Substitutions in a minibinder against a Tsi6 domain-containing protein

The target, a Tsi6 domain-containing protein from Motiliproteus sp. MSK22-1: MKKQLDERYMQVARACLQVLNNVNPAADRSQQIQEVYQAIDKAIADLYKKQEQDLAIAYAALREIAQMDASKDDLNRAINLANGVLPKHH

The starting minibinder, 69 residues long: MSEEEARREVRRELRARLREAVRLYREGRISIRELMGAVAGEFFRALDEGYKEDFLEVLQEVFREVESS

Here is the predicted structure of the unmutated complex.
Amino acid sequence: MKKQLDERYMQVARACLQVLNNVNPAADRSQQIQEVYQAIDKAIADLYKKQEQDLAIAYAALREIAQMDASKDDLNRAINLANGVLPKHH
Amino acid sequence: MSEEEARREVRRELRARLREAVRLYREGRISIRELMGAVAGEFFRALDEGYKEDFLEVLQEVFREVESS
């Protein structure tokens, strides 16, 4: 099921609703548009920044594992690298 | 057509369009950025046309439908 996707949707949706509720209707129209889109873009960027950070960490671990020499490195090091970036499930 | 009837029709149309956008997002047909862009566009149209409050109430209703499902 897409429960985690729904939570990310709701995070951005709540931020969006709060931004729109706070728009000053008497302010300059161009300023209103810029501020609304910038705030929505920031909320979306914050969502994706976390994902990009997690992906970069995972790729760094995979790159390090891929560079290992089986004759010189041991399996424990590879397992520790993988466990460091894999999500824990309970 | 009375003013009250006109506002009910506006709310019904807003609700239908916003529900459709949310459905497309949940089906993977549009991205979260595309969804929120559509929402912002509808907001500014509502602001220009004088039904900002109606829009915000409908938007909250539609967003809460996802939260409760």

The site is mostly helical. Target residues Y9, M10, V12, A13, L17, L20, V36, Y37 and I40 form a largely hydrophobic surface, with charges at D6, R14, R29 and D41. The binder meets it mainly through helices 2 and 3.

Every structure and binding outcome here is computed rather than measured. Each substitution is made in the best binder so far, called the working design, and judged against it.

Design 1. Q: Binder R26 forms a salt bridge with target D6, and binder M36 rests against target V12, A13, C16 and I40. Would R26→K/M36→S bind less well than the working design?
A: Yes, it is predicted to bind less well, and it has no reliable pose. A small, polar serine may leave methionine's hydrophobic patch uncovered, though this pair alone cannot assign blame.

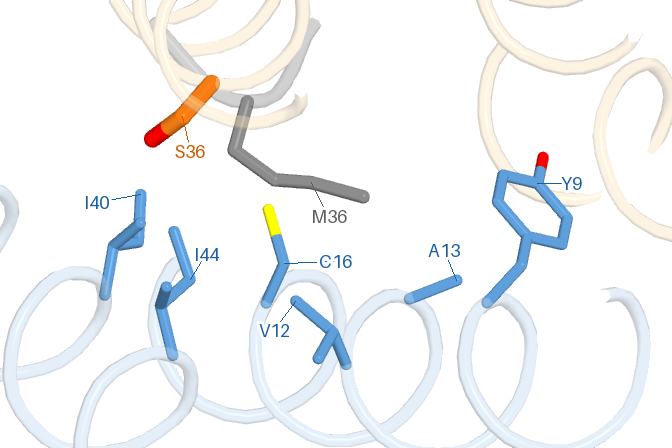
M36→S overlaid on the earlier pose near target V12, A13, C16 and I40, with the old side chain gray, the new one orange and target residues blue. These views use one predicted model apiece and draw its polar contacts as dashes; the discussion ignores those that don't recur across predictions.

Design 2. Q: Binder F43, in helix 2, contacts target L20 and V23. Is F43→Q affinity-enhancing, affinity-reducing or neutral?
A: Affinity-reducing, by prediction. The binder's placement becomes uncertain, probably because a polar amide is a poor partner for two aliphatic side chains.

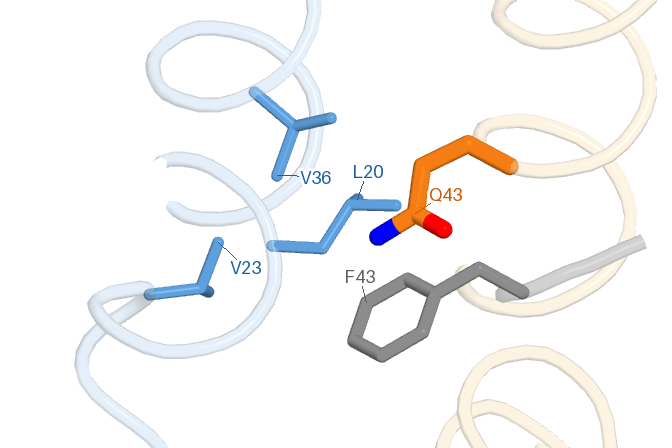
F43→Q beside target L20, V23 and V36.

Design 3. Q: Binder I32 sits against target V12, while binder K52 grazes target V23 and P25. Could you tell me whether I32→W/K52→L improves affinity?
A: No, predicted affinity drops, and no dependable complex emerges. Tryptophan may be too bulky for isoleucine's place, but losing the lysine could also matter.

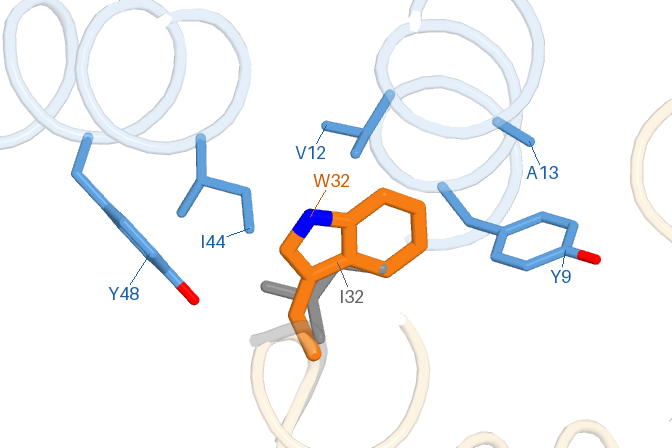
I32→W overlaid on the earlier pose, with target Y9, V12, I44 and Y48.

Design 4. Q: Binder Q60, in helix 3, leans on target L17. Would Q60→N bind less well?
A: No, it is expected to bind about as well. The shorter asparagine only brushes target L17, while binder F63 picks up contact with that leucine, which may compensate. The working design keeps Q60.

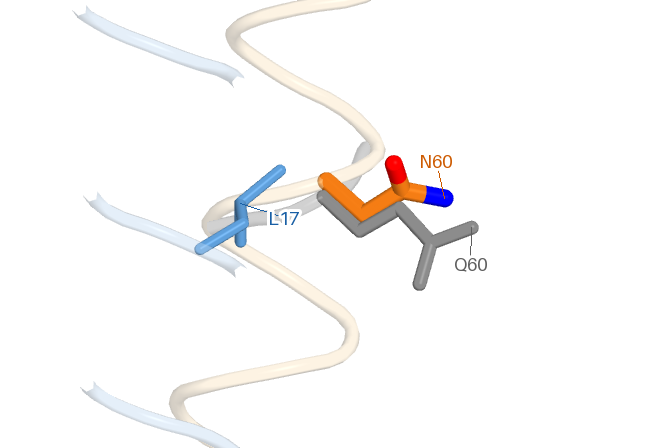
Q60→N next to target L17.

Design 5. Q: Binder F63, in helix 3, lies against target Y9 and A13. Does F63→L enhance affinity, reduce it or leave it alone?
A: It reduces predicted affinity, leaving no trustworthy pose. Leucine is still hydrophobic, so its shorter, branched shape may be the difficulty.

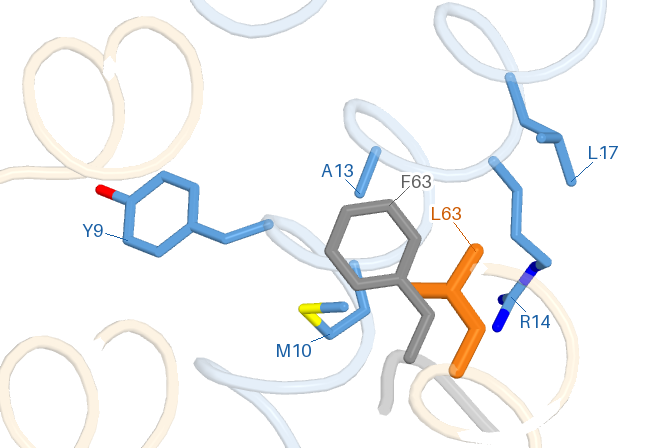
F63→L among target Y9, M10, A13, R14 and L17.

Design 6. Q: Binder F55, also in helix 3, makes only glancing contact with target L20. Does F55→I improve affinity?
A: No, computed affinity falls and the pose is unresolved. So light a contact does not explain the loss; perhaps the ring supports the binder's own fold.

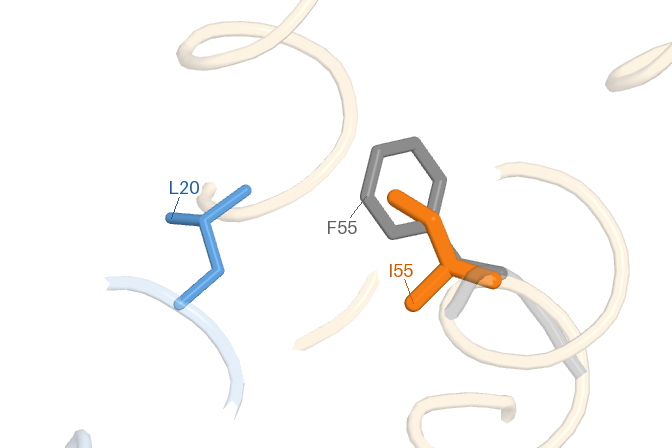
F55→I overlaid on the earlier pose, near target L20.

Design 7. Q: Binder G41 just reaches target Y37, and binder F63 contacts target Y9 and A13. Would G41→Y/F63→A weaken binding?
A: Yes, weaker binding is predicted, without a settled pose. Alanine may leave a gap, or tyrosine may crowd a spot that held no side chain. The two effects cannot be separated here.

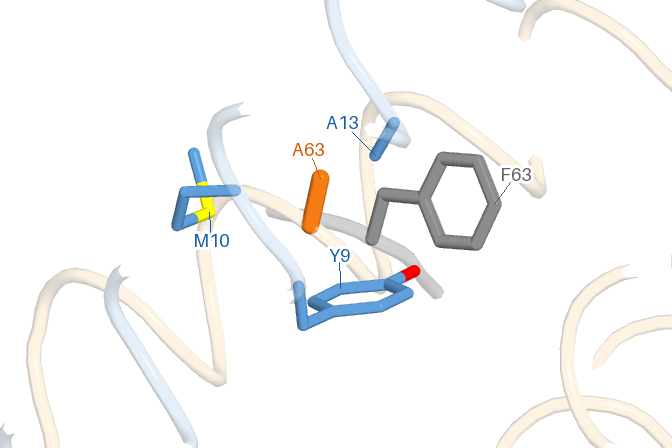
F63→A with target Y9, M10 and A13.

Design 8. Q: Binder R26, in helix 1, pairs with target D6. How would you classify the effect of R26→K alone on affinity?
A: Neutral in the prediction, so R26 stays. Lysine keeps the charge but makes no lasting target contact, and target L17 trades binder Q60 for binder F63. The salt bridge appears dispensable, which points to M36→S as the likely problem in design 1.

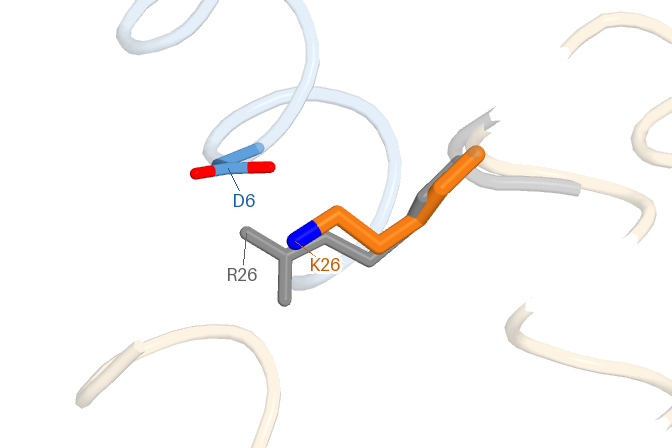
R26→K beside target D6.

Design 9. Q: Binder F63 touches target Y9 and A13, while binder S68 has no stable target contact. Can you say whether F63→M/S68→A improves affinity?
A: Yes, predicted affinity improves greatly, and this becomes the working design. Binder M63 contacts target Y9, M10, A13 and R14, while binder A68 still has no steady partner. Elsewhere, binder Y25 and K52 gain hydrogen bonds to the backbones of target L5 and N21, respectively, and binder M36 loses target A13. Flexible, unbranched methionine plausibly follows this surface better than a rigid ring, though alanine may contribute by stabilizing helix 3.

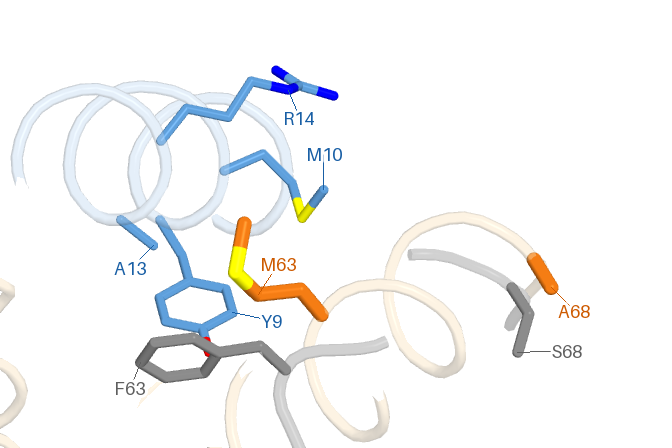
F63→M/S68→A with target Y9, M10, A13 and R14.

Design 10. Q: Binder F43 still rests on target L20 and V23. Would F43→Y bind less well than the new working design?
A: Yes, far less well by prediction, with no reliable placement. Tyrosine adds only a hydroxyl, which suggests that this hydrophobic spot lacks either room or a hydrogen-bond partner for it.

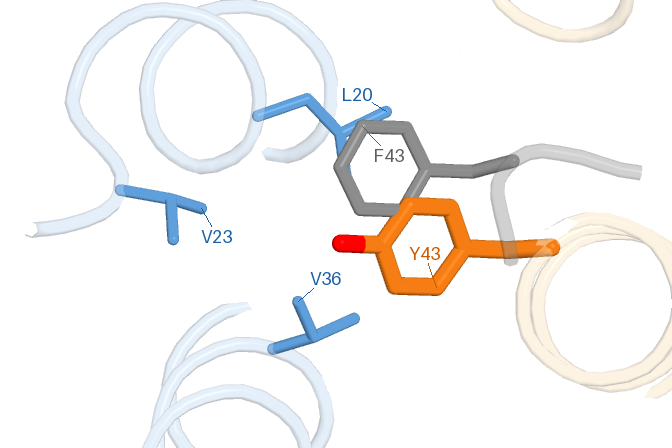
F43→Y against target L20, V23 and V36.

Design 11. Q: Binder F44, in helix 2, spans target R29, Q32, I33 and V36. Is F44→V enhancing, reducing or neutral for affinity?
A: Strongly reducing, as modelled, and the complex is poorly defined. Valine is probably too short to cover those four residues, and it is also less suited to a helix.

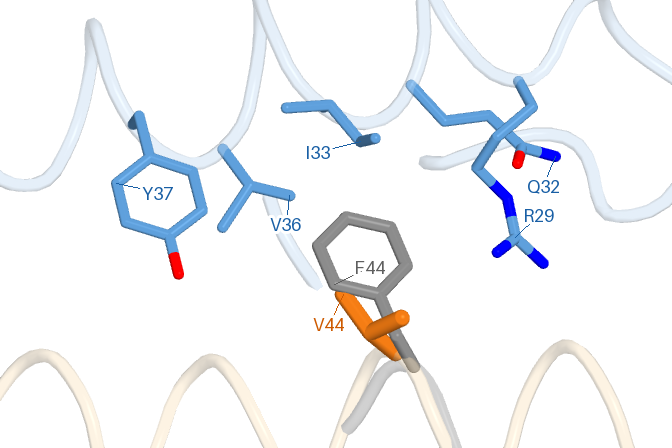
F44→V overlaid on the earlier pose, with target R29, Q32, I33 and V36.

Design 12. Q: Binder I32, in helix 2, now contacts target Y9 and V12. Could you tell me whether I32→A raises affinity?
A: No, predicted affinity drops sharply, and no convincing pose remains. A lone methyl group likely cannot fill the hydrophobic space that isoleucine occupies.

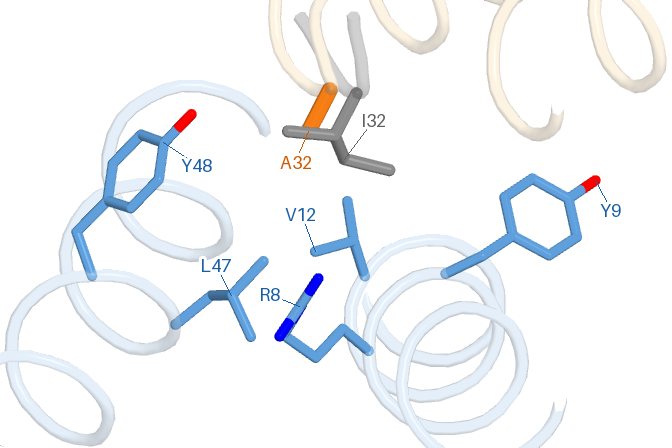
I32→A near target R8, Y9, V12 and Y48.

Design 13. Q: Would F43→I, replacing the binder ring that meets target L20 and V23, give weaker binding?
A: Yes, much weaker binding is expected, and the pose is uncertain. Hydrophobicity alone seems insufficient. With glutamine and tyrosine also losing, the position appears to favor a flat, wholly nonpolar ring.

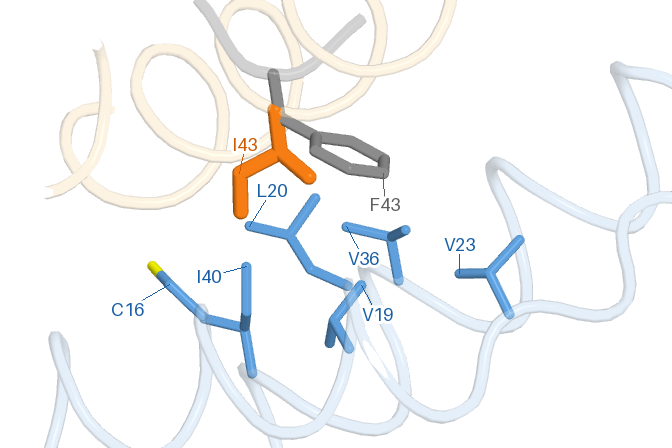
F43→I among target C16, L20, V23, V36 and I40.

Design 14. Q: Binder Y25, in helix 1, lies against target L5 and Y9 and hydrogen-bonds to the backbone of that leucine. Is Y25→R affinity-enhancing, affinity-reducing or neutral?
A: Affinity-reducing, by a large predicted margin, with no dependable pose. Arginine can donate hydrogen bonds, but its flexible, charged chain probably cannot replace the ring's packing.

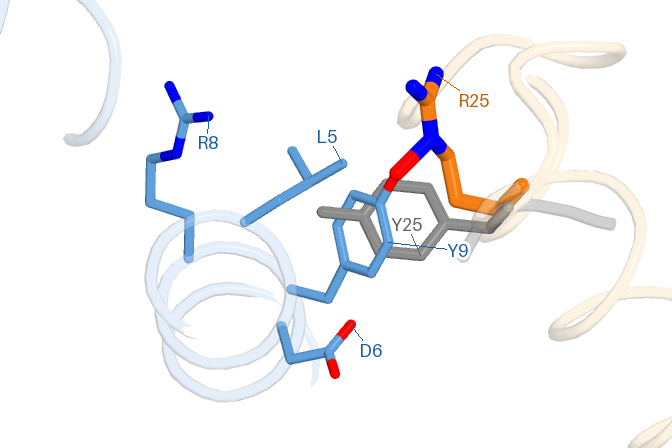
Y25→R beside target L5, D6, R8 and Y9.

Design 15. Q: Binder G37, in helix 2, skims target Y37. Does G37→A improve affinity?
A: Yes, computed affinity improves, and the substitution is carried forward. Alanine still only skims target Y37, but binder L59 and M63 gain contact with target L17. Since alanine favors a helix more than glycine does, the benefit may be indirect, with a steadier helix 2 helping to seat helix 3.

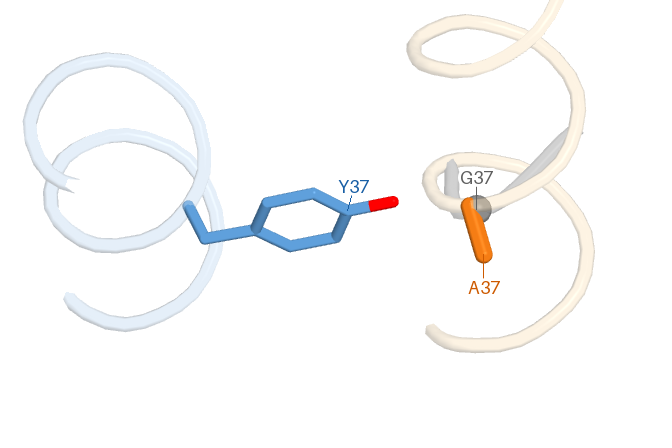
G37→A next to target Y37.

Design 16. Q: Binder F44 covers target R29, Q32, I33 and V36, while binder E67 touches target M10 and forms a salt bridge with target R14. Would F44→L/E67→Y bind less well?
A: Yes, it is predicted to bind far less well, and it cannot be placed with confidence. The pair removes both a broad ring and a complementary charge, and either loss could be responsible.

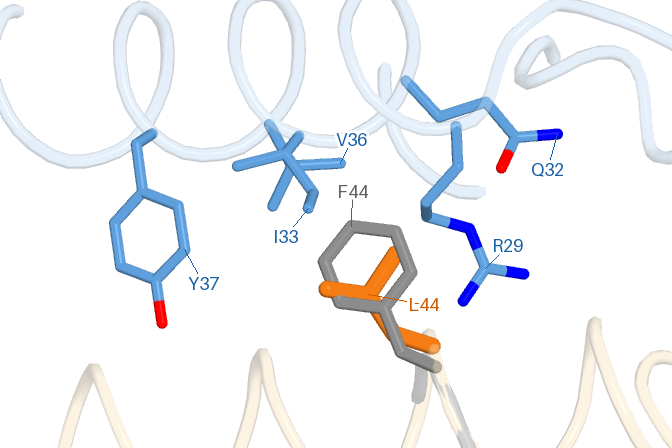
F44→L overlaid on the earlier pose, with target R29, Q32, I33 and V36.

Design 17. Q: Binder L59, in helix 3, rests against target L17. How would you classify the effect of L59→Y on affinity?
A: Enhancing, by prediction, and it joins the working design. Binder Y59 contacts target A13, L17 and L20 and hydrogen-bonds to the backbone of target A13. Binder M36 and M63 lose contact with target Y9, and the latter also loses target M10. The broader ring and its hydrogen bond apparently outweigh those losses.

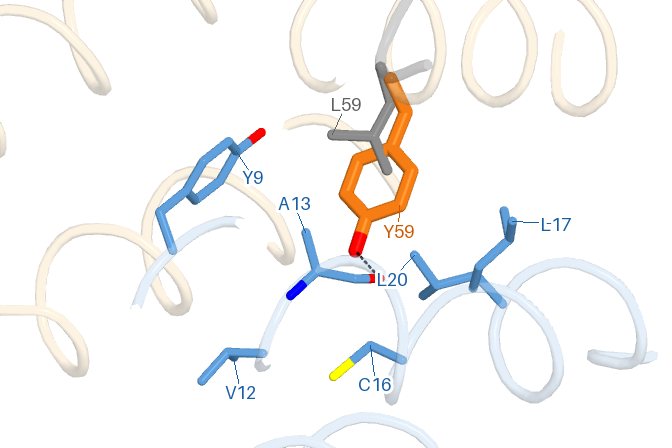
L59→Y with target A13, C16, L17 and L20.

The best design overall carries G37→A/L59→Y/F63→M/S68→A. It has a confidently modelled interface and is predicted to bind far better than the start.

Its sequence: MSEEEARREVRRELRARLREAVRLYREGRISIRELMAAVAGEFFRALDEGYKEDFLEVYQEVMREVEAS

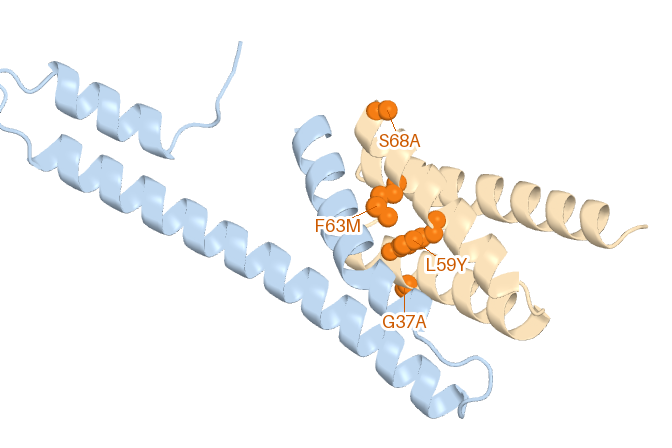
The whole final complex, with the target pale blue, the binder pale orange and side chains that differ from the start as orange spheres.

What does this target want from a binder? The predictions favor closely fitted hydrophobic side chains along binder helix 2: F43 against target L20 and V23, binder F44 across target R29, Q32, I33 and V36, and binder I32 and probably M36 over target V12. At binder position 37, they prefer alanine to glycine.

They also favor tyrosines at binder positions 25 and 59, where each combines packing with a hydrogen bond to the target's backbone. Methionine appears to suit position 63, although it is tested only alongside S68→A. Binder R33, D48 and E67 form salt bridges with target D41, R29 and R14, respectively, but none is tested alone. Binder R26 and Q60 each tolerate a conservative substitution.

The predictions argue against shrinking binder I32 or F44, putting leucine at 63 or arginine at 25, and trading binder F55 for isoleucine, despite its light contact. Binder position 43 is especially particular: glutamine, isoleucine and even tyrosine all fare worse than phenylalanine.